# Designing a nanobody against SepF

The target is SepF from Oscillospiraceae, a bacterial cell division protein; the sequence used may represent a single domain.

Target sequence: MDRQMYSAASSDNMRPRIVICAPDRLEQTEDIVDQLQSGSSVLLNLGTSRRDIARRLLDFIAGVAYHNDNQVRRVAPSAYLILPYDAEVEADGYDDRYCG

Starting nanobody sequence: EVQLVESGGGLVQPGGSLRLSCAASGRTLSRLNMAWFRQAPGQEREFVAGISAVDDEPLYADSVRGRFTNSRDNSKNTLYLQMNSLRAEDTAVYYCAASFGFDPDGKLREEDMHYWGQGTLVTVSS

Computed backbone of the complex, before any changes:
């Protein structure tokens, strides 16, 4: 059973990558931008950051998202999901692990 | 690049209705926060209603809640403000505004708007 060939040949090109980020300092912005520029989706959790830091992080990320035409959805009071422009999301409590 | 054009203003009697339109070009409305602000003579510009790019629920100033309805039509790339039960104090120039930023508190602040229309005058008088 060759898991590496299956993953390398087919899955890496077609699978979205989702990175969960919980920044609380402005210098963490560069890593978030690198993930977005590499085509990853980002779940941005600002729940532990100070309000002034969260605002500045969001201002910078908004510029990147604007340039990339990213989809941005607020999924909780202090959490944002930033997706590629063509992504589809289902958000009704569906657990993807059960279906595959 | 984004251009906003308001229309639908005019003279109306107290208790009447008007529908304002804001046609957007250059970018689809679903990627933008869109808001209506108004300014009466001698007063500061104030928030009226809006829809953020990241939330589905319209926001309203307390002074217009229940009387105004904010909606968008993505097929026409247009934001609407249905104004009912108009009062003399609703007399103002109404501005459409848009931004691509996100506010951590979910607010649509005047200072965060990147694009502004030229305004449309609404006069409510007997």
């Amino acid at each position: 059973m060759d898991r590496q060939m299956y993953s390398a040949a087919s899955s890496d090109n077609m699978r979205p990558r989702i990175v969960i980020c919980a920044p609380d300092r402005l210098e963490q912005t560069e890593d978030i931008v690198d993930q977005l520029q590499s085509g990853s989706s980002v779940l941005l959790n600002l729940g532990t950051s100070r309000r002034d830091i969260a605002r500045r992080l969001l201002d910078f990320i908004a510029g990147v998202a604007y340039h990339n035409d990213n989809q941005v959805r607020r999924v909780a009071p202090s959490a944002y999901l930033i997706l590629p422009y063509d992504a589809e999301v289902e958000a009704d409590g569906y657990d993807d692990r059960y279906c595959g | 690049e984004v251009q906003l054009v308001e229309s639908g203003g005019g003279l109306v009697q107290p208790g009447g209705s008007l529908r304002l339109s804001c046609a957007a070009s250059g970018r689809t409305l679903s990627r933008l926060n869109m808001a209506w602000f108004r300014q009466a003579p001698g007063q500061e510009r104030e928030f009226v209603a809006g829809i953020s790019a990241v939330d589905d629920e319209p926001l309203y100033a307390d002074s217009v809640r229940g009387r105004f309805t904010n909606s968008r039509d993505n097929s026409k790339n247009t934001l609407y403000l249905q104004m009912n039960s108009l009062r003399a104090e609703d007399t103002a120039v109404y501005y459409c505004a848009a931004s691509f930023g996100f506010d951590p508190d979910g607010k649509l602040r005047e200072e965060d708007m990147h694009y502004w229309g030229q305004g449309t005058l609404v006069t409510v008088s007997s």

The site on SepF spans a helical face from R51 to Y66, a loop containing D69 and N70, and strand residues including V72, R73, R74 and Y80. The nanobody approaches with its three binding loops, CDR1, CDR2 and CDR3, and its residues are numbered sequentially rather than by an antibody scheme.

All structures and outcomes here are computed, not measured: each effect comes from comparing how a structure prediction model rates the interfaces. Every trial changes the template, meaning the best design so far, and is judged against it.

## Trial 1: R27N and D112N

The binder's R27, in CDR1, lies against target Y66 and forms a salt bridge with target D69. Its D112, in CDR3, pairs with target R55. With both changed to asparagine, the design ranks worse, and the template stays.

The model cannot place this variant confidently. Neutral amides cannot form either salt bridge, a plausible cause, though the two losses cannot be separated.

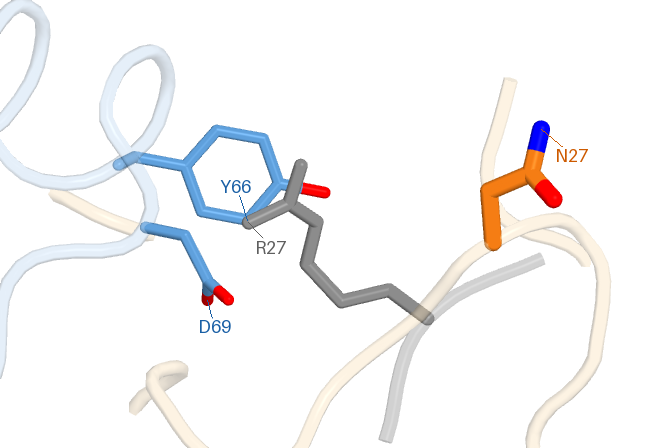
R27N near target Y66 and D69, with the old side chain gray, the new one orange and target residues blue, as in all the close-ups. Throughout, dashed lines are the polar contacts of just the one model drawn; a bond that most other predictions lack is treated as absent in the text.

## Trial 2: F100W and G101R

In the binder's CDR3, F100 rests on target G63 and Y66, while G101 only grazes target A62. The variant is predicted to bind better and becomes the template.

W100 covers the same residues with a larger ring, and R101 packs against and forms a salt bridge with target D59, despite lying near the positive R55. Binder R31 and L32 also settle onto target Y66, while R27 loses its salt bridge and Y115 its hydrogen bond. Broader packing and the new charge pair may both contribute.

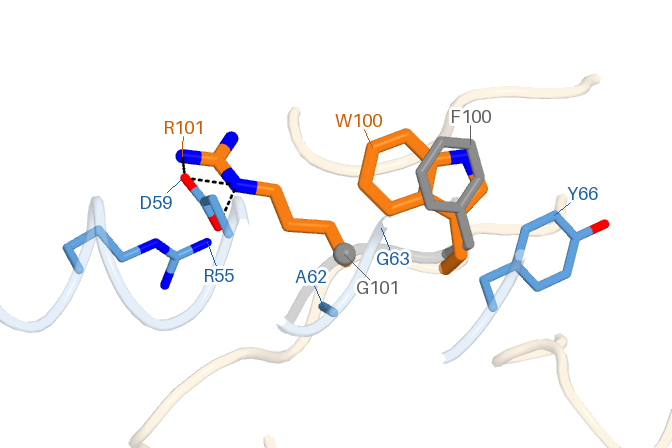
F100W and G101R beside target R55, D59, A62, G63 and Y66.

## Trial 3: D55E and R101M

Binder D55, in CDR2, forms a salt bridge with target R74, as binder R101 does with target D59. Together, these changes are predicted to impair binding and are dropped.

No reliable pose emerges. Methionine keeps a long side chain but gives up the charge that complements D59, which may be the cost; the longer acid at 55 could also fit poorly.

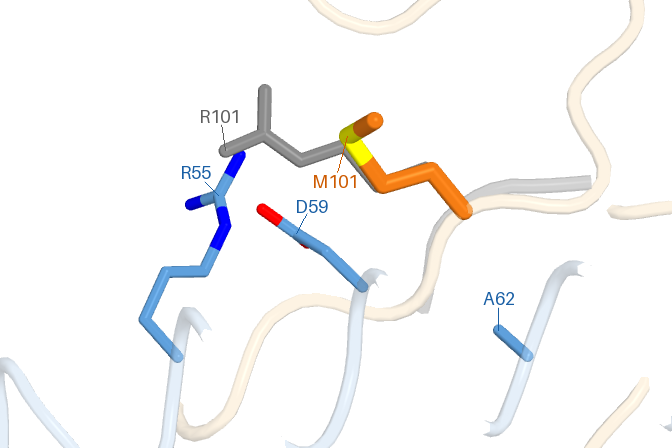
R101M near target R55, D59 and A62.

## Trial 4: R27E and R101H

Binder R27 now packs on target Y66 and hydrogen-bonds to its backbone, while R101 pairs with target D59. This pair of changes ranks worse, leaving the template as it is.

The binder's placement is again uncertain. Glutamate cannot donate arginine's hydrogen bond and would bring negative charge toward target D69. Histidine, short and mostly neutral, is probably a weaker partner for D59.

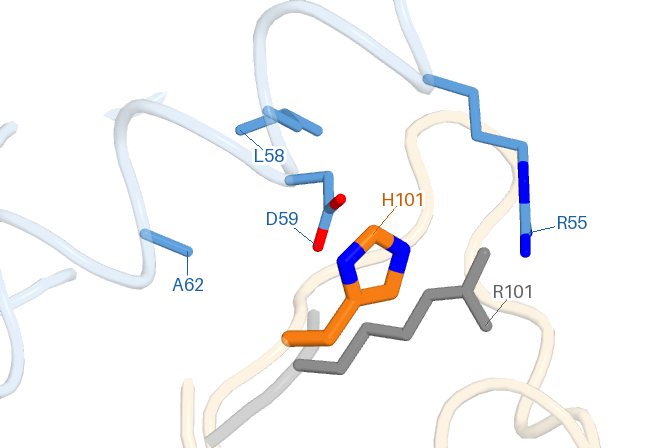
R101H near target R55, L58, D59 and A62.

## Trial 5: R27I and D56R

Binder R27 contacts target Y66, whereas D56, in CDR2, has no consistent partner. The variant is predicted to bind worse and is set aside.

The pose shifts. I27 makes no lasting contact, and R56 reaches target A91. CDR3 gains hydrogen bonds to target S78 and Y80, but binder R31 loses those to the target's loop backbone, and L32 leaves Y66. A loosened CDR1 may outweigh the gains, though either change could drive the shift.

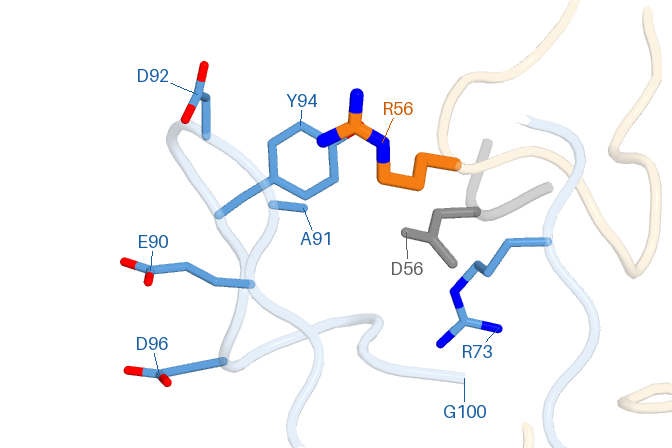
D56R with target R73, A91 and nearby residues of the target's tail.

## Trial 6: R31F and R101Y

Binder R31, in CDR1, packs on target Y66 and N70, hydrogen-bonds to the backbone of D69 and N70, and forms a salt bridge with D69. Binder R101 pairs with target D59. With aromatic rings at both positions, the design ranks far worse and is discarded.

The model finds no convincing pose. Rings offer packing surface but no positive charge, so both target aspartates presumably lose their partners.

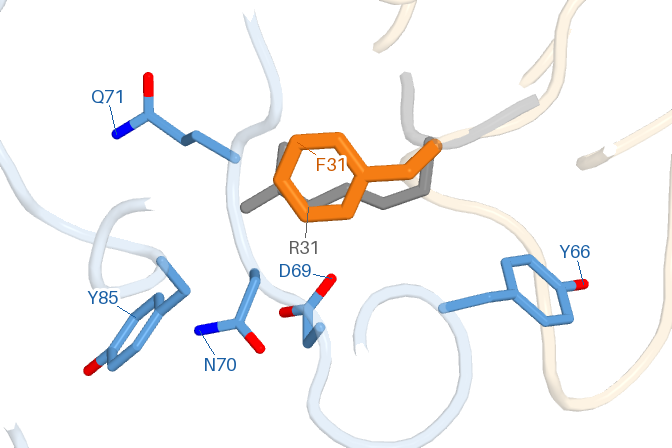
R31F, laid onto the template's pose, near target Y66, D69, N70, Q71 and Y85.

## Trial 7: R101H and D105S

Binder R101 has its salt bridge to target D59, and D105, also in CDR3, just brushes target R74. The result ranks worse, so neither change is kept.

H101 still packs on D59 but offers a hydrogen bond in place of the salt bridge, probably a poorer trade. S105 has no stable contact. Since H101 allows a pose here, R27E may have contributed to the uncertain placement in trial 4.

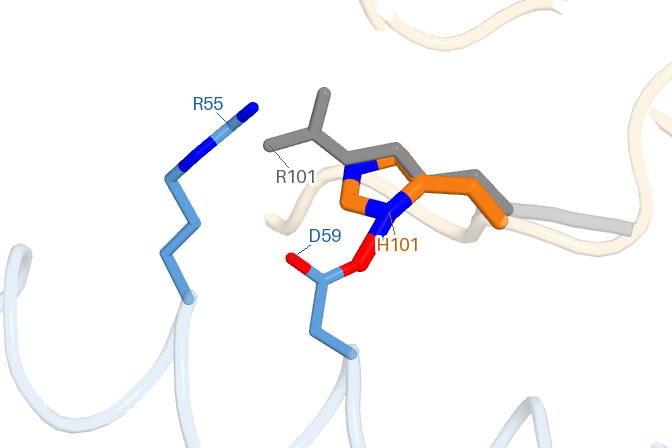
R101H beside target R55 and D59.

## Trial 8: A53P and P104L

Binder A53, in CDR2, scarcely reaches target V72, while P104, in CDR3, sits on target R55 and L58. Predicted binding improves greatly, and this design becomes the template.

L104 extends across target R51, A54, R55 and L58. Leucine suits such a patch because arginine stems, like alanine and leucine, offer nonpolar surface. P53 only skims target V72 and R73, but might stiffen CDR2. The wider packing is the more visible explanation, although neither change is tested alone.

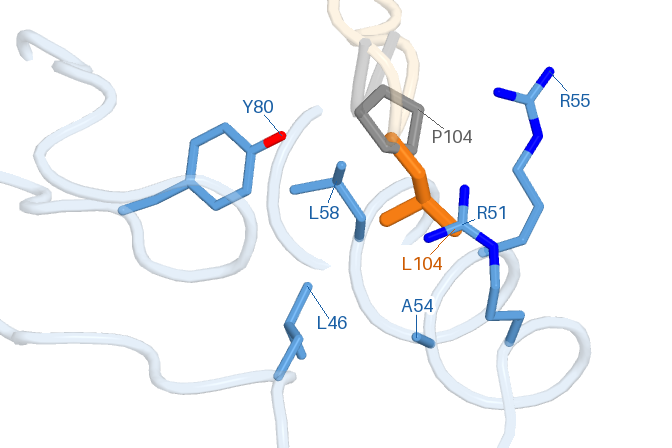
P104L among target L46, R51, A54, R55, L58 and Y80.

## Trial 9: P53F and D56E

Binder P53 lightly touches target V72 and R73, and in this template D56 forms a salt bridge with R73. The variant ranks worse and is not carried forward.

F53 packs on V72, but E56 hardly reaches R73. Keeping a charge does not guarantee keeping its geometry, and the lost salt bridge or the lost proline restraint may outweigh the added packing.

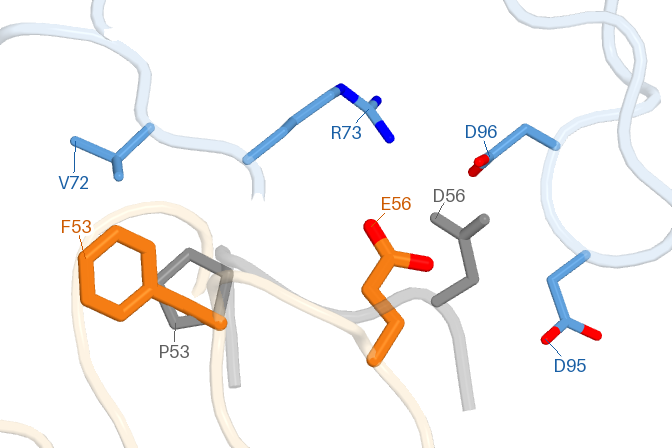
D56E and P53F near target V72, R73, D95 and D96.

## Trial 10: R27Y and R31I

Binder R27 holds target Y66. R31 pairs with target D69, packs on Y66 and N70, and hydrogen-bonds to the backbone of D69, N70 and Y85. The changed design is predicted to bind far worse, and the template stands.

It has no dependable pose. Isoleucine has no side-chain donors and tyrosine only a hydroxyl, so CDR1's polar network probably cannot form.

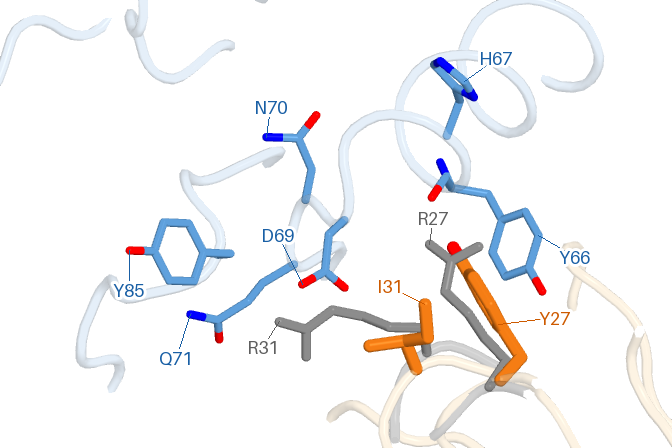
R31I and R27Y, laid onto the template's pose, near target Y66, H67, D69, N70 and Y85.

## Trial 11: F102Y and D112E

Binder F102, in CDR3, lies on the hydrophobic patch of target L58, A62 and V72, and D112 has only slight contact with target R55. The design ranks about the same, so the template is retained.

Y102 packs on the same patch, and E112 forms a salt bridge with R55. Both conservative changes seem tolerated, although the added charge pair brings no evident net benefit.

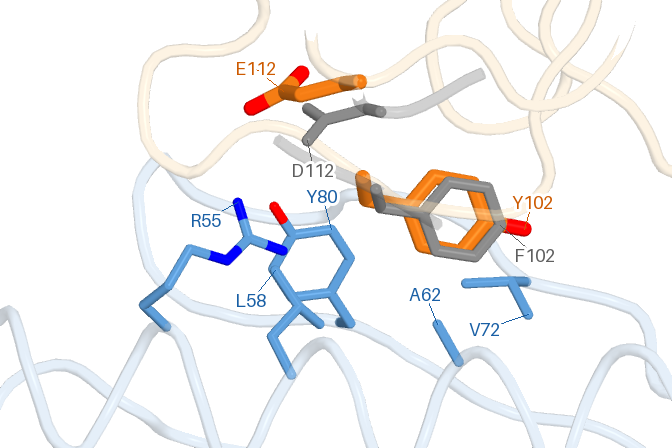
F102Y and D112E with target R55, L58, A62, V72 and Y80.

## Trial 12: D55N and F102M

Binder D55 pairs with target R74, and F102 covers target L58, A62 and V72. These changes are predicted to impair binding severely and are rejected.

N55 barely meets R74, and binder V54 stops packing on it, although L104 gains a backbone hydrogen bond there. M102 keeps L58 and A62 but loses V72. Thinner packing against the target's strand is a possible cause, with either change contributing.

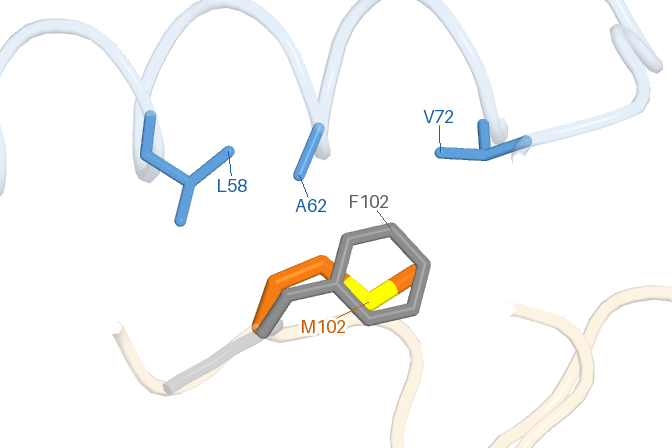
F102M beside target L58, A62 and V72.

## Trial 13: D55L and F102L

The same binder positions change: D55, the partner of target R74, and F102, on the hydrophobic patch. This time predicted binding is essentially unchanged, and the template stays.

L55 packs on R74. L102 also loses V72, but packs on target L58, A62 and Y80, and its backbone hydrogen-bonds to R55. Binder V54 and D103 gain contacts with Y80 and L104 with R74, while R101 loses packing on D59. The salt bridge at 55 thus seems replaceable when packing compensates, so lost charge alone is unlikely to explain trial 12.

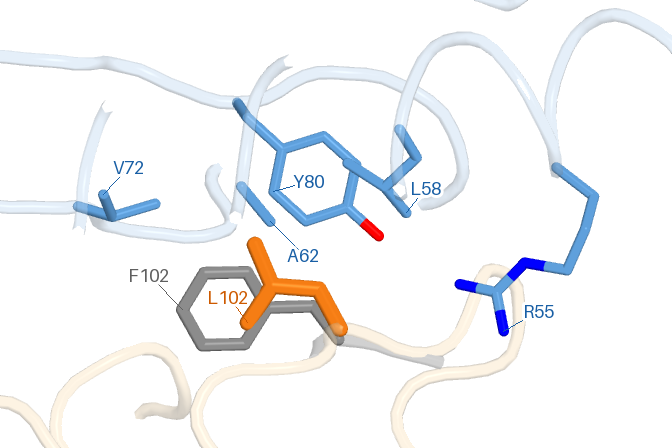
F102L among target R55, L58, A62, V72 and Y80.

## Trial 14: V54Y and D103E

Binder V54, in CDR2, packs on target V72, R73 and R74 and shares a backbone-to-backbone hydrogen bond with R74. Binder D103, in CDR3, also has a backbone hydrogen bond with R74. The variant ranks far worse and is dropped.

Y54 keeps its backbone bond but packs on V72 and Y80, leaving both arginines, and binder D55 loses its salt bridge. E103's bond moves to Y80. New contacts from binder F102 and L104 do not make up for this. The bulky ring may disturb CDR2's fit along the strand, though E103 could share responsibility.

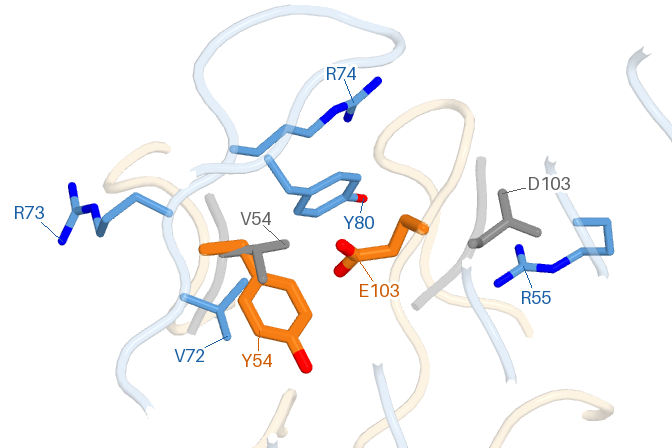
V54Y and D103E near target R55, V72, R73, R74 and Y80.

## Trial 15: R27I and R31M

Binder R27 contacts target Y66, and R31 ties into the target's loop at D69 and N70. Predicted binding is far worse, so the template remains.

The model cannot settle on a pose. Methionine has much of arginine's length but lacks its charge and donors. R27I gave a shifted pose and a smaller setback in trial 5, which points toward R31, although the template and accompanying change differ.

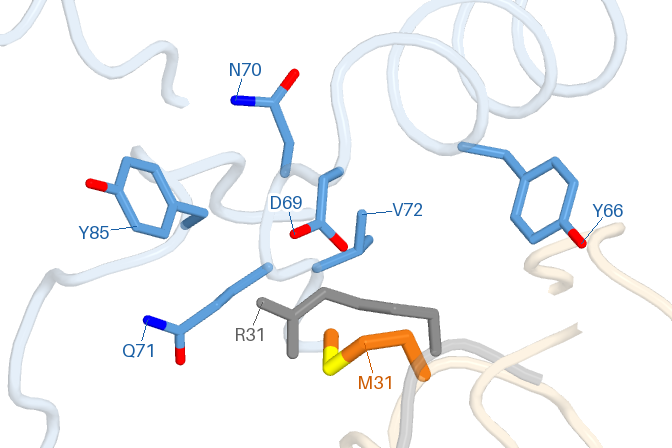
R31M, laid onto the template's pose, near target Y66, D69, N70, Q71, V72 and Y85.

## Trial 16: M34V and H114N

Neither binder M34, in CDR1, nor H114, in CDR3, touches the target consistently. The design ranks better and becomes the template.

The new residues also make no lasting contact, and binder R101 loses packing on target D59 while keeping the salt bridge. The contacts do not explain the gain; an indirect effect on loop shape is possible.

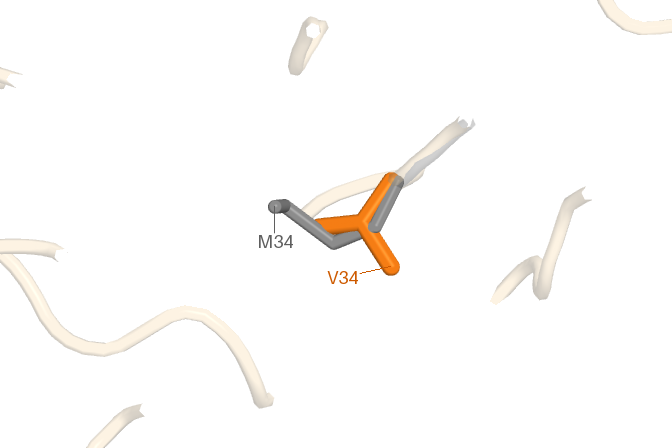
M34V, with no target residue close enough to be drawn.

## Trial 17: L32Y and D112G

Binder L32, in CDR1, packs on target Y66, and D112 now forms a salt bridge with target R55. The variant is predicted to bind much worse and is not kept.

Y32 packs on and hydrogen-bonds to Y66, but binder R27 loses its bond to that residue's backbone. G112 leaves R55, and binder L104 and D105 lose their contacts with target R51, despite added CDR3 packing on L58 and Y80. Tyrosine may crowd CDR1, or glycine may loosen CDR3.

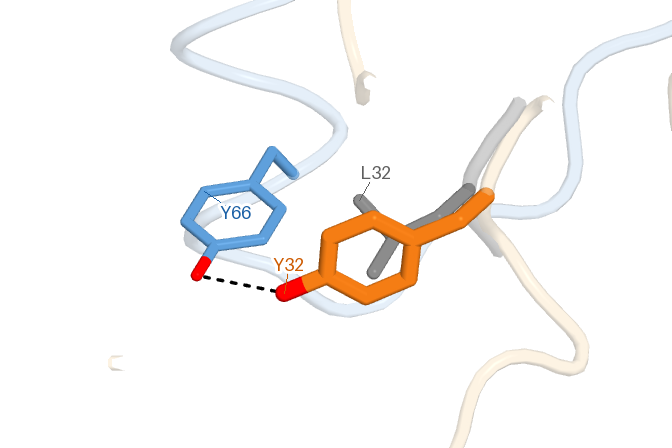
L32Y beside target Y66.

## Trial 18: D55L and F102I

Binder D55 packs on and pairs with target R74, while F102 rests on target L58, A62 and V72. The design ranks level with the template, which is retained.

L55 again packs on R74, and I102 covers the original patch plus target Y80. Binder V54 and L104 add packing, and R101 moves away from the like charge of target R55, but D103 and D112 lose their salt bridges to it. Gains and losses appear to cancel.

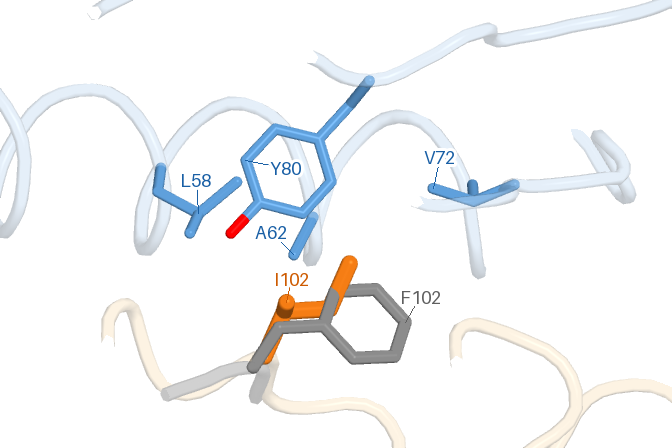
F102I among target L58, A62, V72 and Y80.

## The final design

The best design overall comes from trial 16 and carries M34V, A53P, F100W, G101R, P104L and H114N. It ranks far better than the start, and its interface is predicted with confidence.

Final nanobody sequence: EVQLVESGGGLVQPGGSLRLSCAASGRTLSRLNVAWFRQAPGQEREFVAGISPVDDEPLYADSVRGRFTNSRDNSKNTLYLQMNSLRAEDTAVYYCAASWRFDLDGKLREEDMNYWGQGTLVTVSS

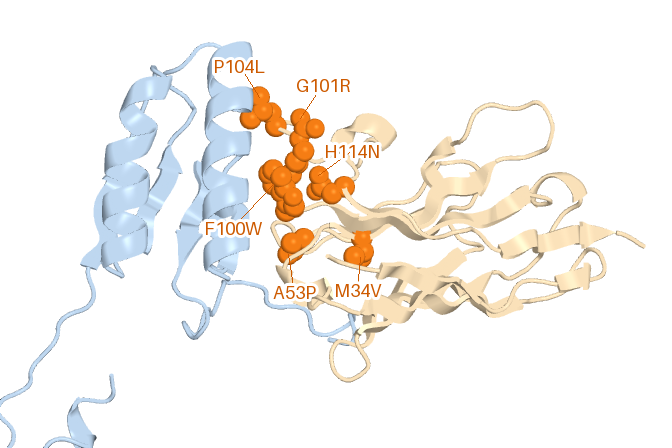
The whole final complex, with the target pale blue, the binder pale orange and side chains that differ from the start as orange spheres.

## What this target wants from a binder

The predictions favor nonpolar packing along the target's helix: a large aromatic at binder position 100 over A62, G63 and Y66, and leucine at 104 across R51, A54 and R55. Position 102 needs to cover the patch around target L58 and A62, where phenylalanine, tyrosine, leucine and isoleucine all appear workable.

Around this core, they favor arginines at binder positions 27, 31 and 101, serving target Y66, the D69 loop and D59 respectively. Acids at binder 103, 105 and 112 complement target R55 and R51, although not every salt bridge seems essential. Along the target's strand, the preferred arrangement is a compact V54 with its backbone bond to R74, aspartate at 56 facing R73, and aspartate or leucine at 55 against R74. P53, V34 and N114 accompany predicted gains without a clear contact to account for them.

The predictions argue against replacing those three arginines, placing bulky rings at 32, 53 or 54, putting asparagine at 55 or methionine at 102, and removing the acid at 112. Because every trial pairs its changes, these preferences are inferences about single positions, and whether any of the designs binds remains untested.